# Refining an antibody Fv against a CHCC-type zinc finger protein

The starting design is an antibody Fv that sits across loops and strands of a zinc finger CHCC-type domain-containing protein from Hyphomicrobiales.

Target: MDNRINHFQNDKGYNIIKIGVKKFMCAGASPPMDHPHIFINMGDENEKRCPYCSTIYCFDSSLGQEETSPKGCLLLI

Starting design: VH: EVQLVQSGAEVKKPGSSVKVSCKASGYNFKMMVLSWVRQAPGQGLEWMGVIIPIIDTTNYAQKFQGRVTITADESTSTAYMELSSLRSEDTAVYYCARSGNTGEFTLHYWGQGTLVTVSS VL: NFMLTQPHSVSESPGKTVTISCTRSSGSIRILYVQWYQQRPGSAPTTVIYEDNKRPSGVPDRFSGSIDSSSNSASLTISGLKTEDEADYYCQSVDIDDDEYVFGGGTKLTVL

This is the structural model for those sequences.
Amino acid sequence: MDNRINHFQNDKGYNIIKIGVKKFMCAGASPPMDHPHIFINMGDENEKRCPYCSTIYCFDSSLGQEETSPKGCLLLI
Amino acid sequence: EVQLVQSGAEVKKPGSSVKVSCKASGYNFKMMVLSWVRQAPGQGLEWMGVIIPIIDTTNYAQKFQGRVTITADESTSTAYMELSSLRSEDTAVYYCARSGNTGEFTLHYWGQGTLVTVSS
Amino acid sequence: NFMLTQPHSVSESPGKTVTISCTRSSGSIRILYVQWYQQRPGSAPTTVIYEDNKRPSGVPDRFSGSIDSSSNSASLTISGLKTEDEADYYCQSVDIDDDEYVFGGGTKLTVL
Repeated sequence: MDNRINHFQNDKGYNIIKIGVKKFMCAGASPPMDHPHIFINMGDENEKRCPYCSTIYCFDSSLGQEETSPKGCLLLI
Repeated sequence: EVQLVQSGAEVKKPGSSVKVSCKASGYNFKMMVLSWVRQAPGQGLEWMGVIIPIIDTTNYAQKFQGRVTITADESTSTAYMELSSLRSEDTAVYYCARSGNTGEFTLHYWGQGTLVTVSS
Repeated sequence: NFMLTQPHSVSESPGKTVTISCTRSSGSIRILYVQWYQQRPGSAPTTVIYEDNKRPSGVPDRFSGSIDSSSNSASLTISGLKTEDEADYYCQSVDIDDDEYVFGGGTKLTVL
């Protein structure tokens, strides 16, 4: 499997998405409701808000790198 | 329809500063990321920094940290790059470039370039 | 941080195929997308490939991009070479740890 940085999306409009990584891209929703994909690095923090779509991403170390909670927020490419 | 129009060529003395403008049109200025890239004569492309208007944040290449300031005026849809303490090695064409619609890290639309010549 | 290394020059005859490599010195070439820019003399760069292998509108399909994880490199391939393809070509990616855009050194393509 390649080591491409994960991209997440929020088609359902969740306020919070839990993810298993601290460095990632937010894509917003599927086109045409997407925004420019933006890199987010949580650094030492455990959450960050996307400046375009306001989705809050929270780091959860129990999740795998491709897992989300709620499920289904990984953008498959 | 997306256009980036830059200010005209400048001739500067060593030790002075230059401020290049980039007037954007054809899109919502706040929603897109804009970078500055330079190219010395006969040389390659060199990224200088980026402004992210939606979060009012800039990031600079380490090489230029402390000498470059990138700003924007959203009311005029204009970005600025100021480079201080100029040296002859700073002679280059300076480009502004906007990200593509799908990703912050692409440089999809380019200004026409601004030649800055630093000579004594 | 990392470097992107390109050959200084490549040449090939009209109608033939050329491949320009872009090798990442450390970390995986796949971590973030690679872009390719074409620059003709006296002109601003234009994008010919973005996100590894996608073409902007107006770029002919004889331009293609690819990634090779085993050699940790990206490649720009131009088939059916035309004299107007004579230009400098740059690859670009991003160092996510330092938040820096990284360009390759550039490749001069000569069409003989």

All structures and binding outcomes here are predicted by modeling, not measured. Binder residues carry VH or VL, numbered sequentially along each chain.

CDR-H3 pairs its backbone with target His37 and lies against Met25, Ile38 and Phe39. The other VH loops cover target Pro36, Pro51 and Tyr52, while VL meets the N-terminal segment, Lys23 and Phe39. Each step alters the parent, the best design so far.

## Step 1: VH Phe54, VL Asn30, VL Val96

Phenylalanine goes in place of VH Ile54, which touches target Pro51 and Tyr52; asparagine in place of VL Arg30, salt-bridged to target Asp2; and valine in place of VL Ile96, against target Phe39. Together they are expected to reduce affinity. No reliable pose shows why.

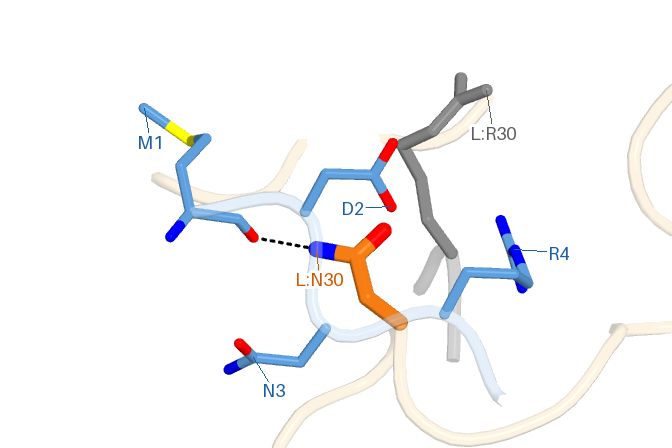
Asparagine (orange) in place of VL Arg30 (gray), with target Asp2, Asn3 and Arg4 (blue). Dashes in these pictures mark polar contacts in a single prediction; only those that persist from model to model count as bonds in the text.

## Step 2: VH Ser104

Serine goes in place of VH Glu104, which lies against target Ile38 and hydrogen-bonds to the backbones of His37 and Phe39. Predicted affinity falls. The pose is uncertain, but serine may be too short to cover this patch.

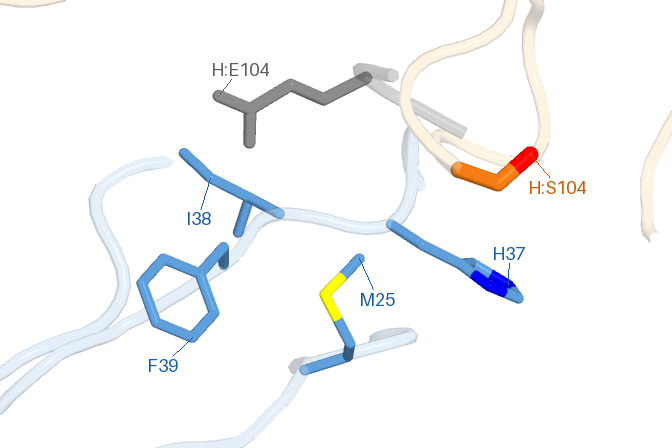
Serine in place of VH Glu104, overlaid on the parent's pose, with target His37, Ile38 and Phe39.

## Step 3: VH Val31, VH Trp33, VL Trp33

Valine goes in place of VH Met31, which contacts target Tyr52. Tryptophan replaces both VH Val33, grazing that tyrosine, and VL Tyr33, against target Arg4 and Ile77. The swaps are expected to reduce affinity, with no dependable structure to explain it.

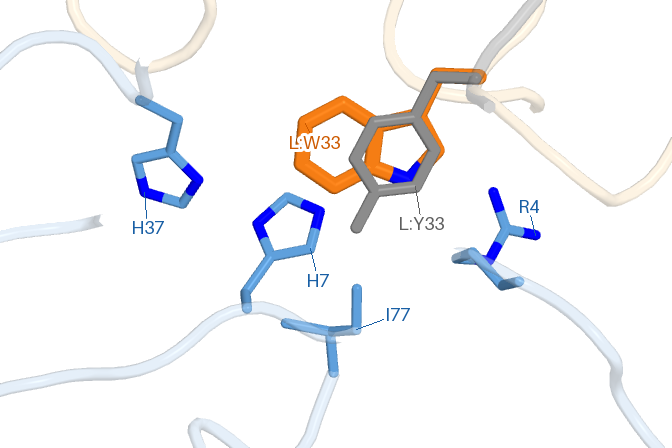
Tryptophan in place of VL Tyr33, with target Arg4, His7, His37 and Ile77.

## Step 4: VH Ser102, VH Asp104, VL Ser30

Serine goes in place of VH Thr102 and aspartate in place of VH Glu104, both backbone partners of target His37. Serine also replaces VL Arg30, the partner of target Asp2. A large loss of affinity is predicted. The new contacts cannot be placed reliably.

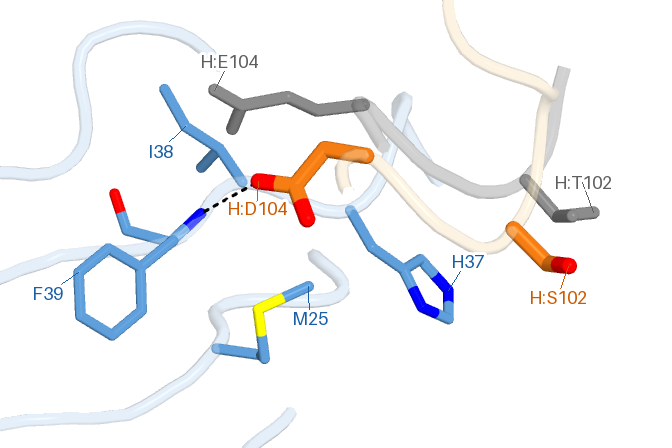
Aspartate in place of VH Glu104 and serine in place of VH Thr102, with target His37, Ile38 and Phe39.

## Step 5: VH Met104

Methionine goes in place of VH Glu104, alongside target His37, Ile38 and Phe39. This is expected to enhance affinity, and the variant becomes the parent. Methionine keeps the backbone pairing and Ile38 contact, trading the hydrogen bond to target Phe39 for packing against it. A long, nonpolar side chain probably suits this hydrophobic patch.

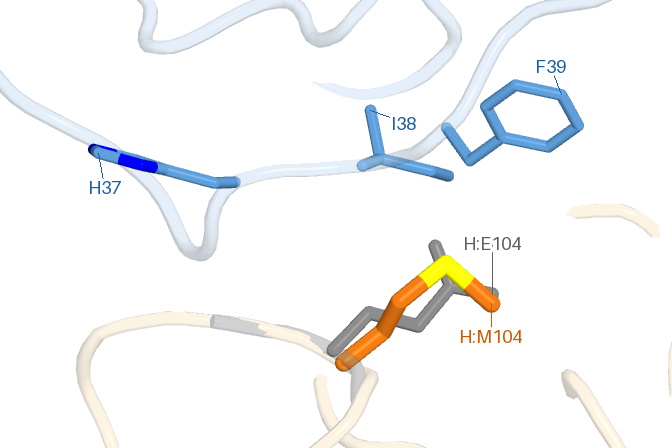
Methionine in place of VH Glu104, with target His37, Ile38 and Phe39.

## Step 6: VH Met54, VH Asp101, VL Val31

Methionine goes in place of VH Ile54, against target Pro51 and Tyr52; aspartate in place of VH Asn101, grazing target Pro36; and valine in place of VL Ile31, against target Arg4 and Ile5. Expected affinity drops sharply. Without a trustworthy pose, the cause stays open.

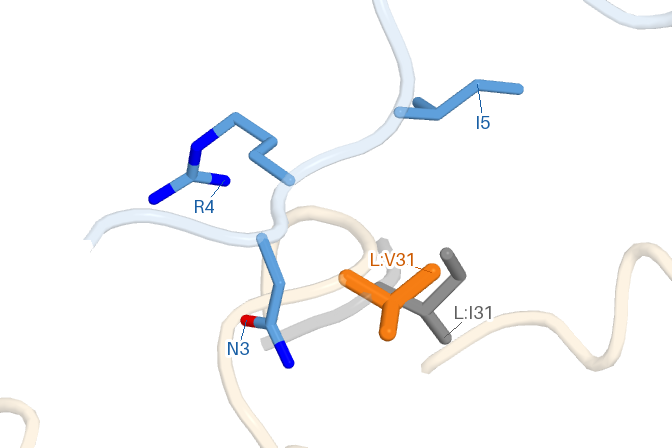
Valine in place of VL Ile31, with target Asn3, Arg4 and Ile5.

## Step 7: VH Ser102

Serine goes in place of VH Thr102, a backbone partner of target His37. Predicted affinity is essentially unchanged, so the parent stays. The backbone bond persists, suggesting that threonine's methyl group adds little.

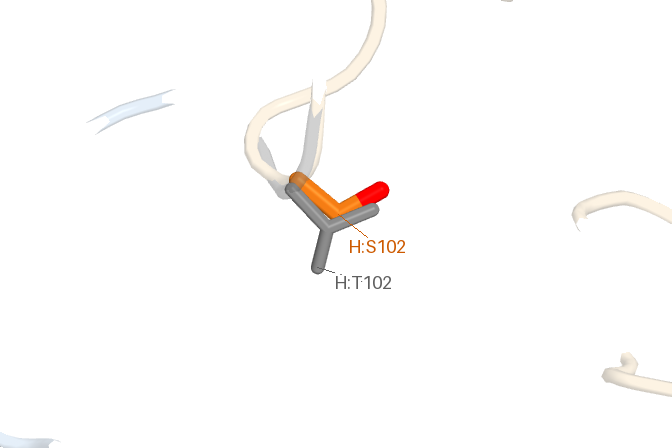
Serine in place of VH Thr102, with no target residue close enough to draw.

## Step 8: VH Ser102, VH Ile106, VL Ile32

Serine again goes in place of VH Thr102, paired with target His37. Isoleucine replaces both VH Thr106, which lacks lasting target contact, and VL Leu32, against target Ile5. The combination is expected to enhance affinity greatly and is carried forward. The backbone bond remains, VH Ile106 makes no stable contact, and VL Ile32 only brushes target Ile5 and Met25. These contacts do not explain the gain.

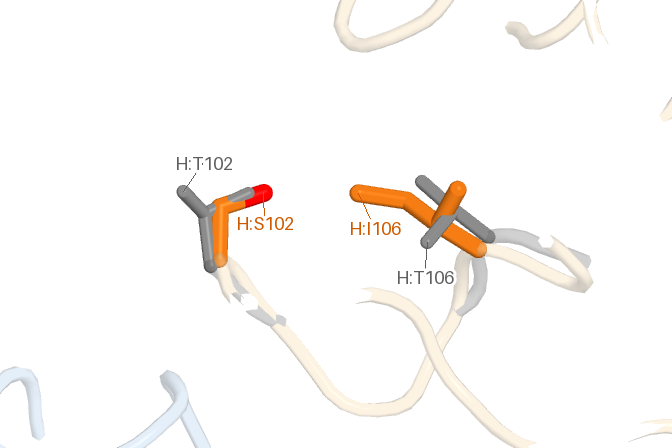
Serine in place of VH Thr102 and isoleucine in place of VH Thr106, with no target residue close enough to draw.

## Step 9: VL Asp33

Aspartate goes in place of VL Tyr33, now resting against target Arg4 and His7. The swap is expected to reduce affinity. A salt bridge to target Arg4 forms, but may not repay the lost aromatic packing in this parent. VL Arg30 also loses its packing against target Asp2.

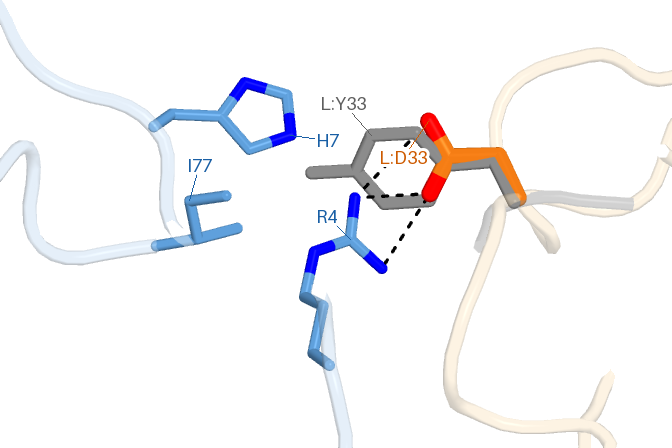
Aspartate in place of VL Tyr33, with target Arg4, His7 and Ile77.

## Step 10: VH Phe33, VH Tyr102, VH Gln104, VL His31

Phenylalanine goes in place of VH Val33, near target Tyr52, and histidine in place of VL Ile31, along target Asn3 to Ile5. Tyrosine replaces VH Ser102 and glutamine replaces VH Met104, both paired with target His37. Much weaker binding is predicted, with no credible pose to locate the cause.

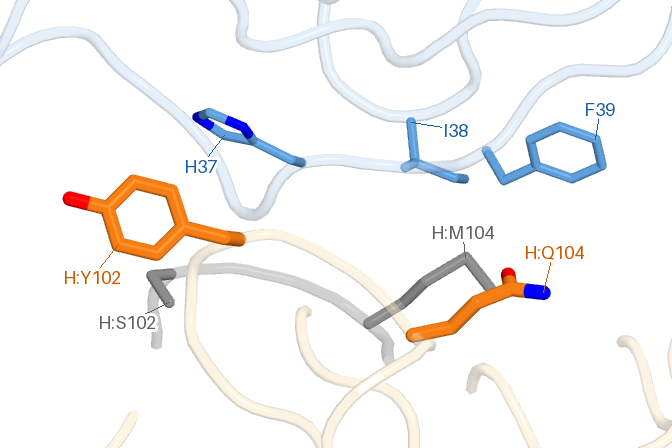
Glutamine in place of VH Met104 and tyrosine in place of VH Ser102, with target His37, Ile38 and Phe39.

## Step 11: VH Tyr105

Tyrosine goes in place of VH Phe105, which rests on target Met25 and Phe39. Modeled affinity declines. The ring keeps both contacts, so its added hydroxyl may be costly in these nonpolar surroundings.

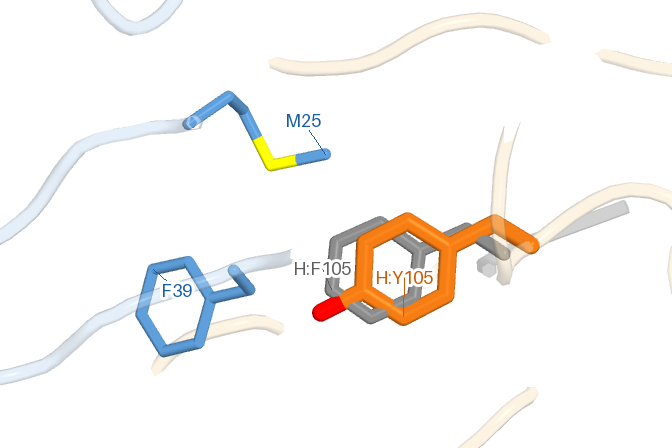
Tyrosine in place of VH Phe105, with target Met25 and Phe39.

## Step 12: VH Ala100, VL Lys30, VL Lys52

Alanine goes in place of VH Gly100, which has no stable contact. Lysine replaces VL Arg30 and VL Asp52, salt-bridged to target Asp2 and Arg4 respectively. This is expected to reduce affinity greatly. Both bridges vanish, and reversing the charge facing target Arg4 plausibly contributes.

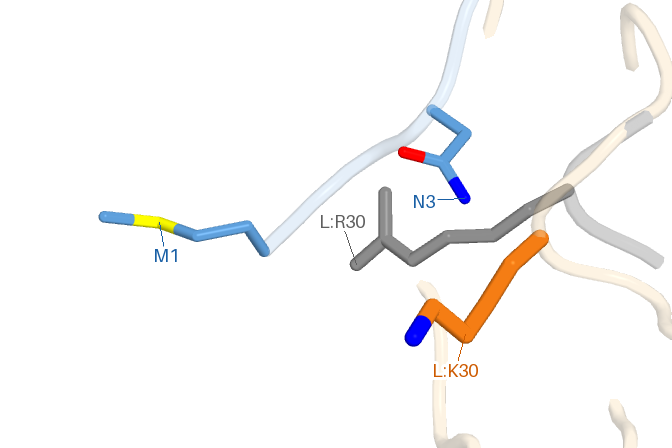
Lysine in place of VL Arg30, the parent overlaid on the new pose, with target Met1 and Asn3.

## Step 13: VH Asp57, VL Asp33, VL Ala94, VL Glu99

Aspartate goes in place of VH Thr57 and alanine in place of VL Val94, neither in lasting contact. Aspartate replaces VL Tyr33, against target Arg4 and His7, and glutamate replaces VL Asp99, grazing target Phe39 and Asn41. Predicted affinity rises, making this the parent.

VL Asp33 forms a salt bridge with target Arg4. The longer VL Glu99 lies against target Phe39 and hydrogen-bonds to Asn41. VH Asn101 bonds to target Asp34 and takes over VH Ser102's backbone pairing with His37. Since VL Asp33 alone is unfavorable, the gain likely depends on its companions.

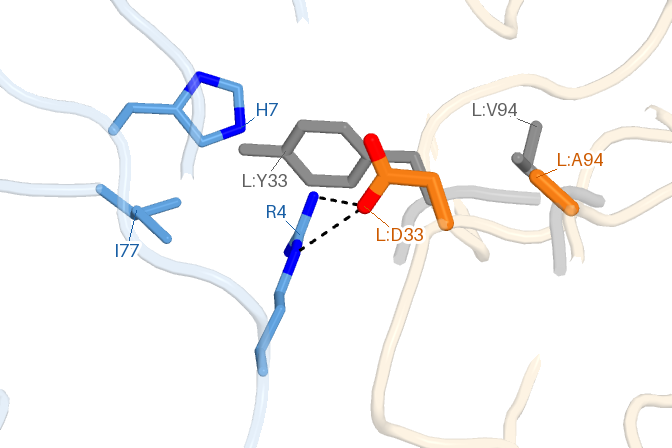
Aspartate in place of VL Tyr33 and alanine in place of VL Val94, with target Arg4, His7 and Ile77.

## Step 14: VH Val54, VH Leu55, VL Ser30

Valine goes in place of VH Ile54, against target Tyr52; leucine in place of VH Ile55, against target Pro51; and serine in place of VL Arg30, now grazing target Asp2 and Arg4. A steep fall in affinity is expected. Both new VH residues keep their partners, but VH Met31 loses its hydrogen bond to target Tyr52 and VH Met32 leaves target Pro36, suggesting that the loops settle less snugly.

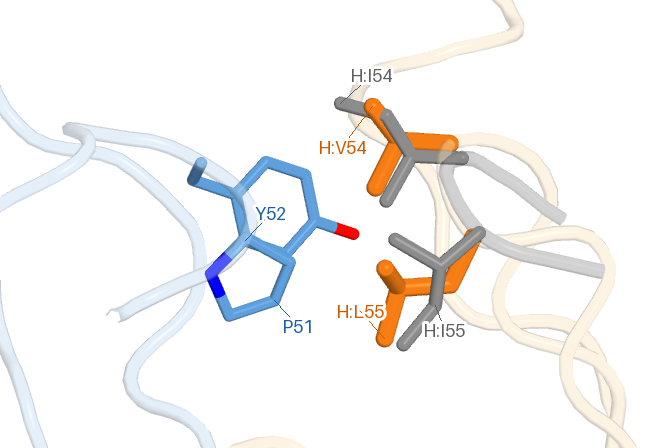
Valine in place of VH Ile54 and leucine in place of VH Ile55, with target Pro51 and Tyr52.

## Step 15: VH Arg30, VH Ser103, VL Asn28

Arginine goes in place of VH Lys30 and asparagine in place of VL Ser28, neither in stable contact. Serine replaces VH Gly103, which brushes target His37. The swaps are expected to enhance affinity and are kept. The new residues barely engage the target, but VL Ile31 and Ile32 gain packing against target Ile5, so the benefit may be indirect.

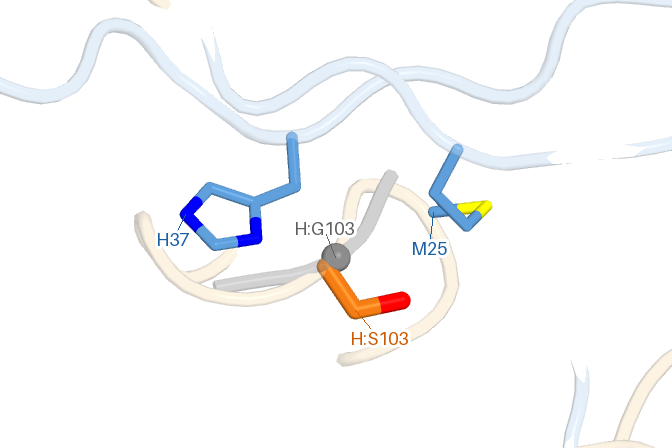
Serine in place of VH Gly103, with target Met25 and His37.

## What this target wants

Step 15 gives the best design, predicted to bind far more strongly than the start: VH: EVQLVQSGAEVKKPGSSVKVSCKASGYNFRMMVLSWVRQAPGQGLEWMGVIIPIIDDTNYAQKFQGRVTITADESTSTAYMELSSLRSEDTAVYYCARSGNSSMFILHYWGQGTLVTVSS VL: NFMLTQPHSVSESPGKTVTISCTRSSGNIRIIDVQWYQQRPGSAPTTVIYEDNKRPSGVPDRFSGSIDSSSNSASLTISGLKTEDEADYYCQSADIDDEEYVFGGGTKLTVL

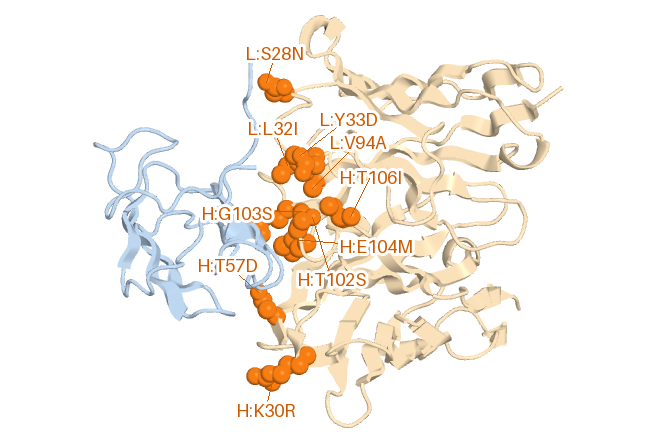
The final complex, with target pale blue, binder pale orange and changed side chains as orange spheres.

The predictions favor a CDR-H3 backbone paired with target His37, with nonpolar VH Met104 and Phe105 covering target Met25, Ile38 and Phe39. Single swaps support both side chains and argue against serine at VH 104 or tyrosine at VH 105. VH 102 accepts serine or threonine.

Evidence elsewhere comes mostly from combined swaps. The favored design keeps hydrophobic VH Met31, Met32, Ile54 and Ile55 over target Pro36, Pro51 and Tyr52, and VL Ile31, Ile32 and Ile96 around target Ile5. Acidic VL Asp33, Asp97 and Glu99 meet target Arg4, Lys23 and Asn41 respectively. The predictions caution against lysine facing target Arg4, and against trading aromatic packing for a salt bridge alone.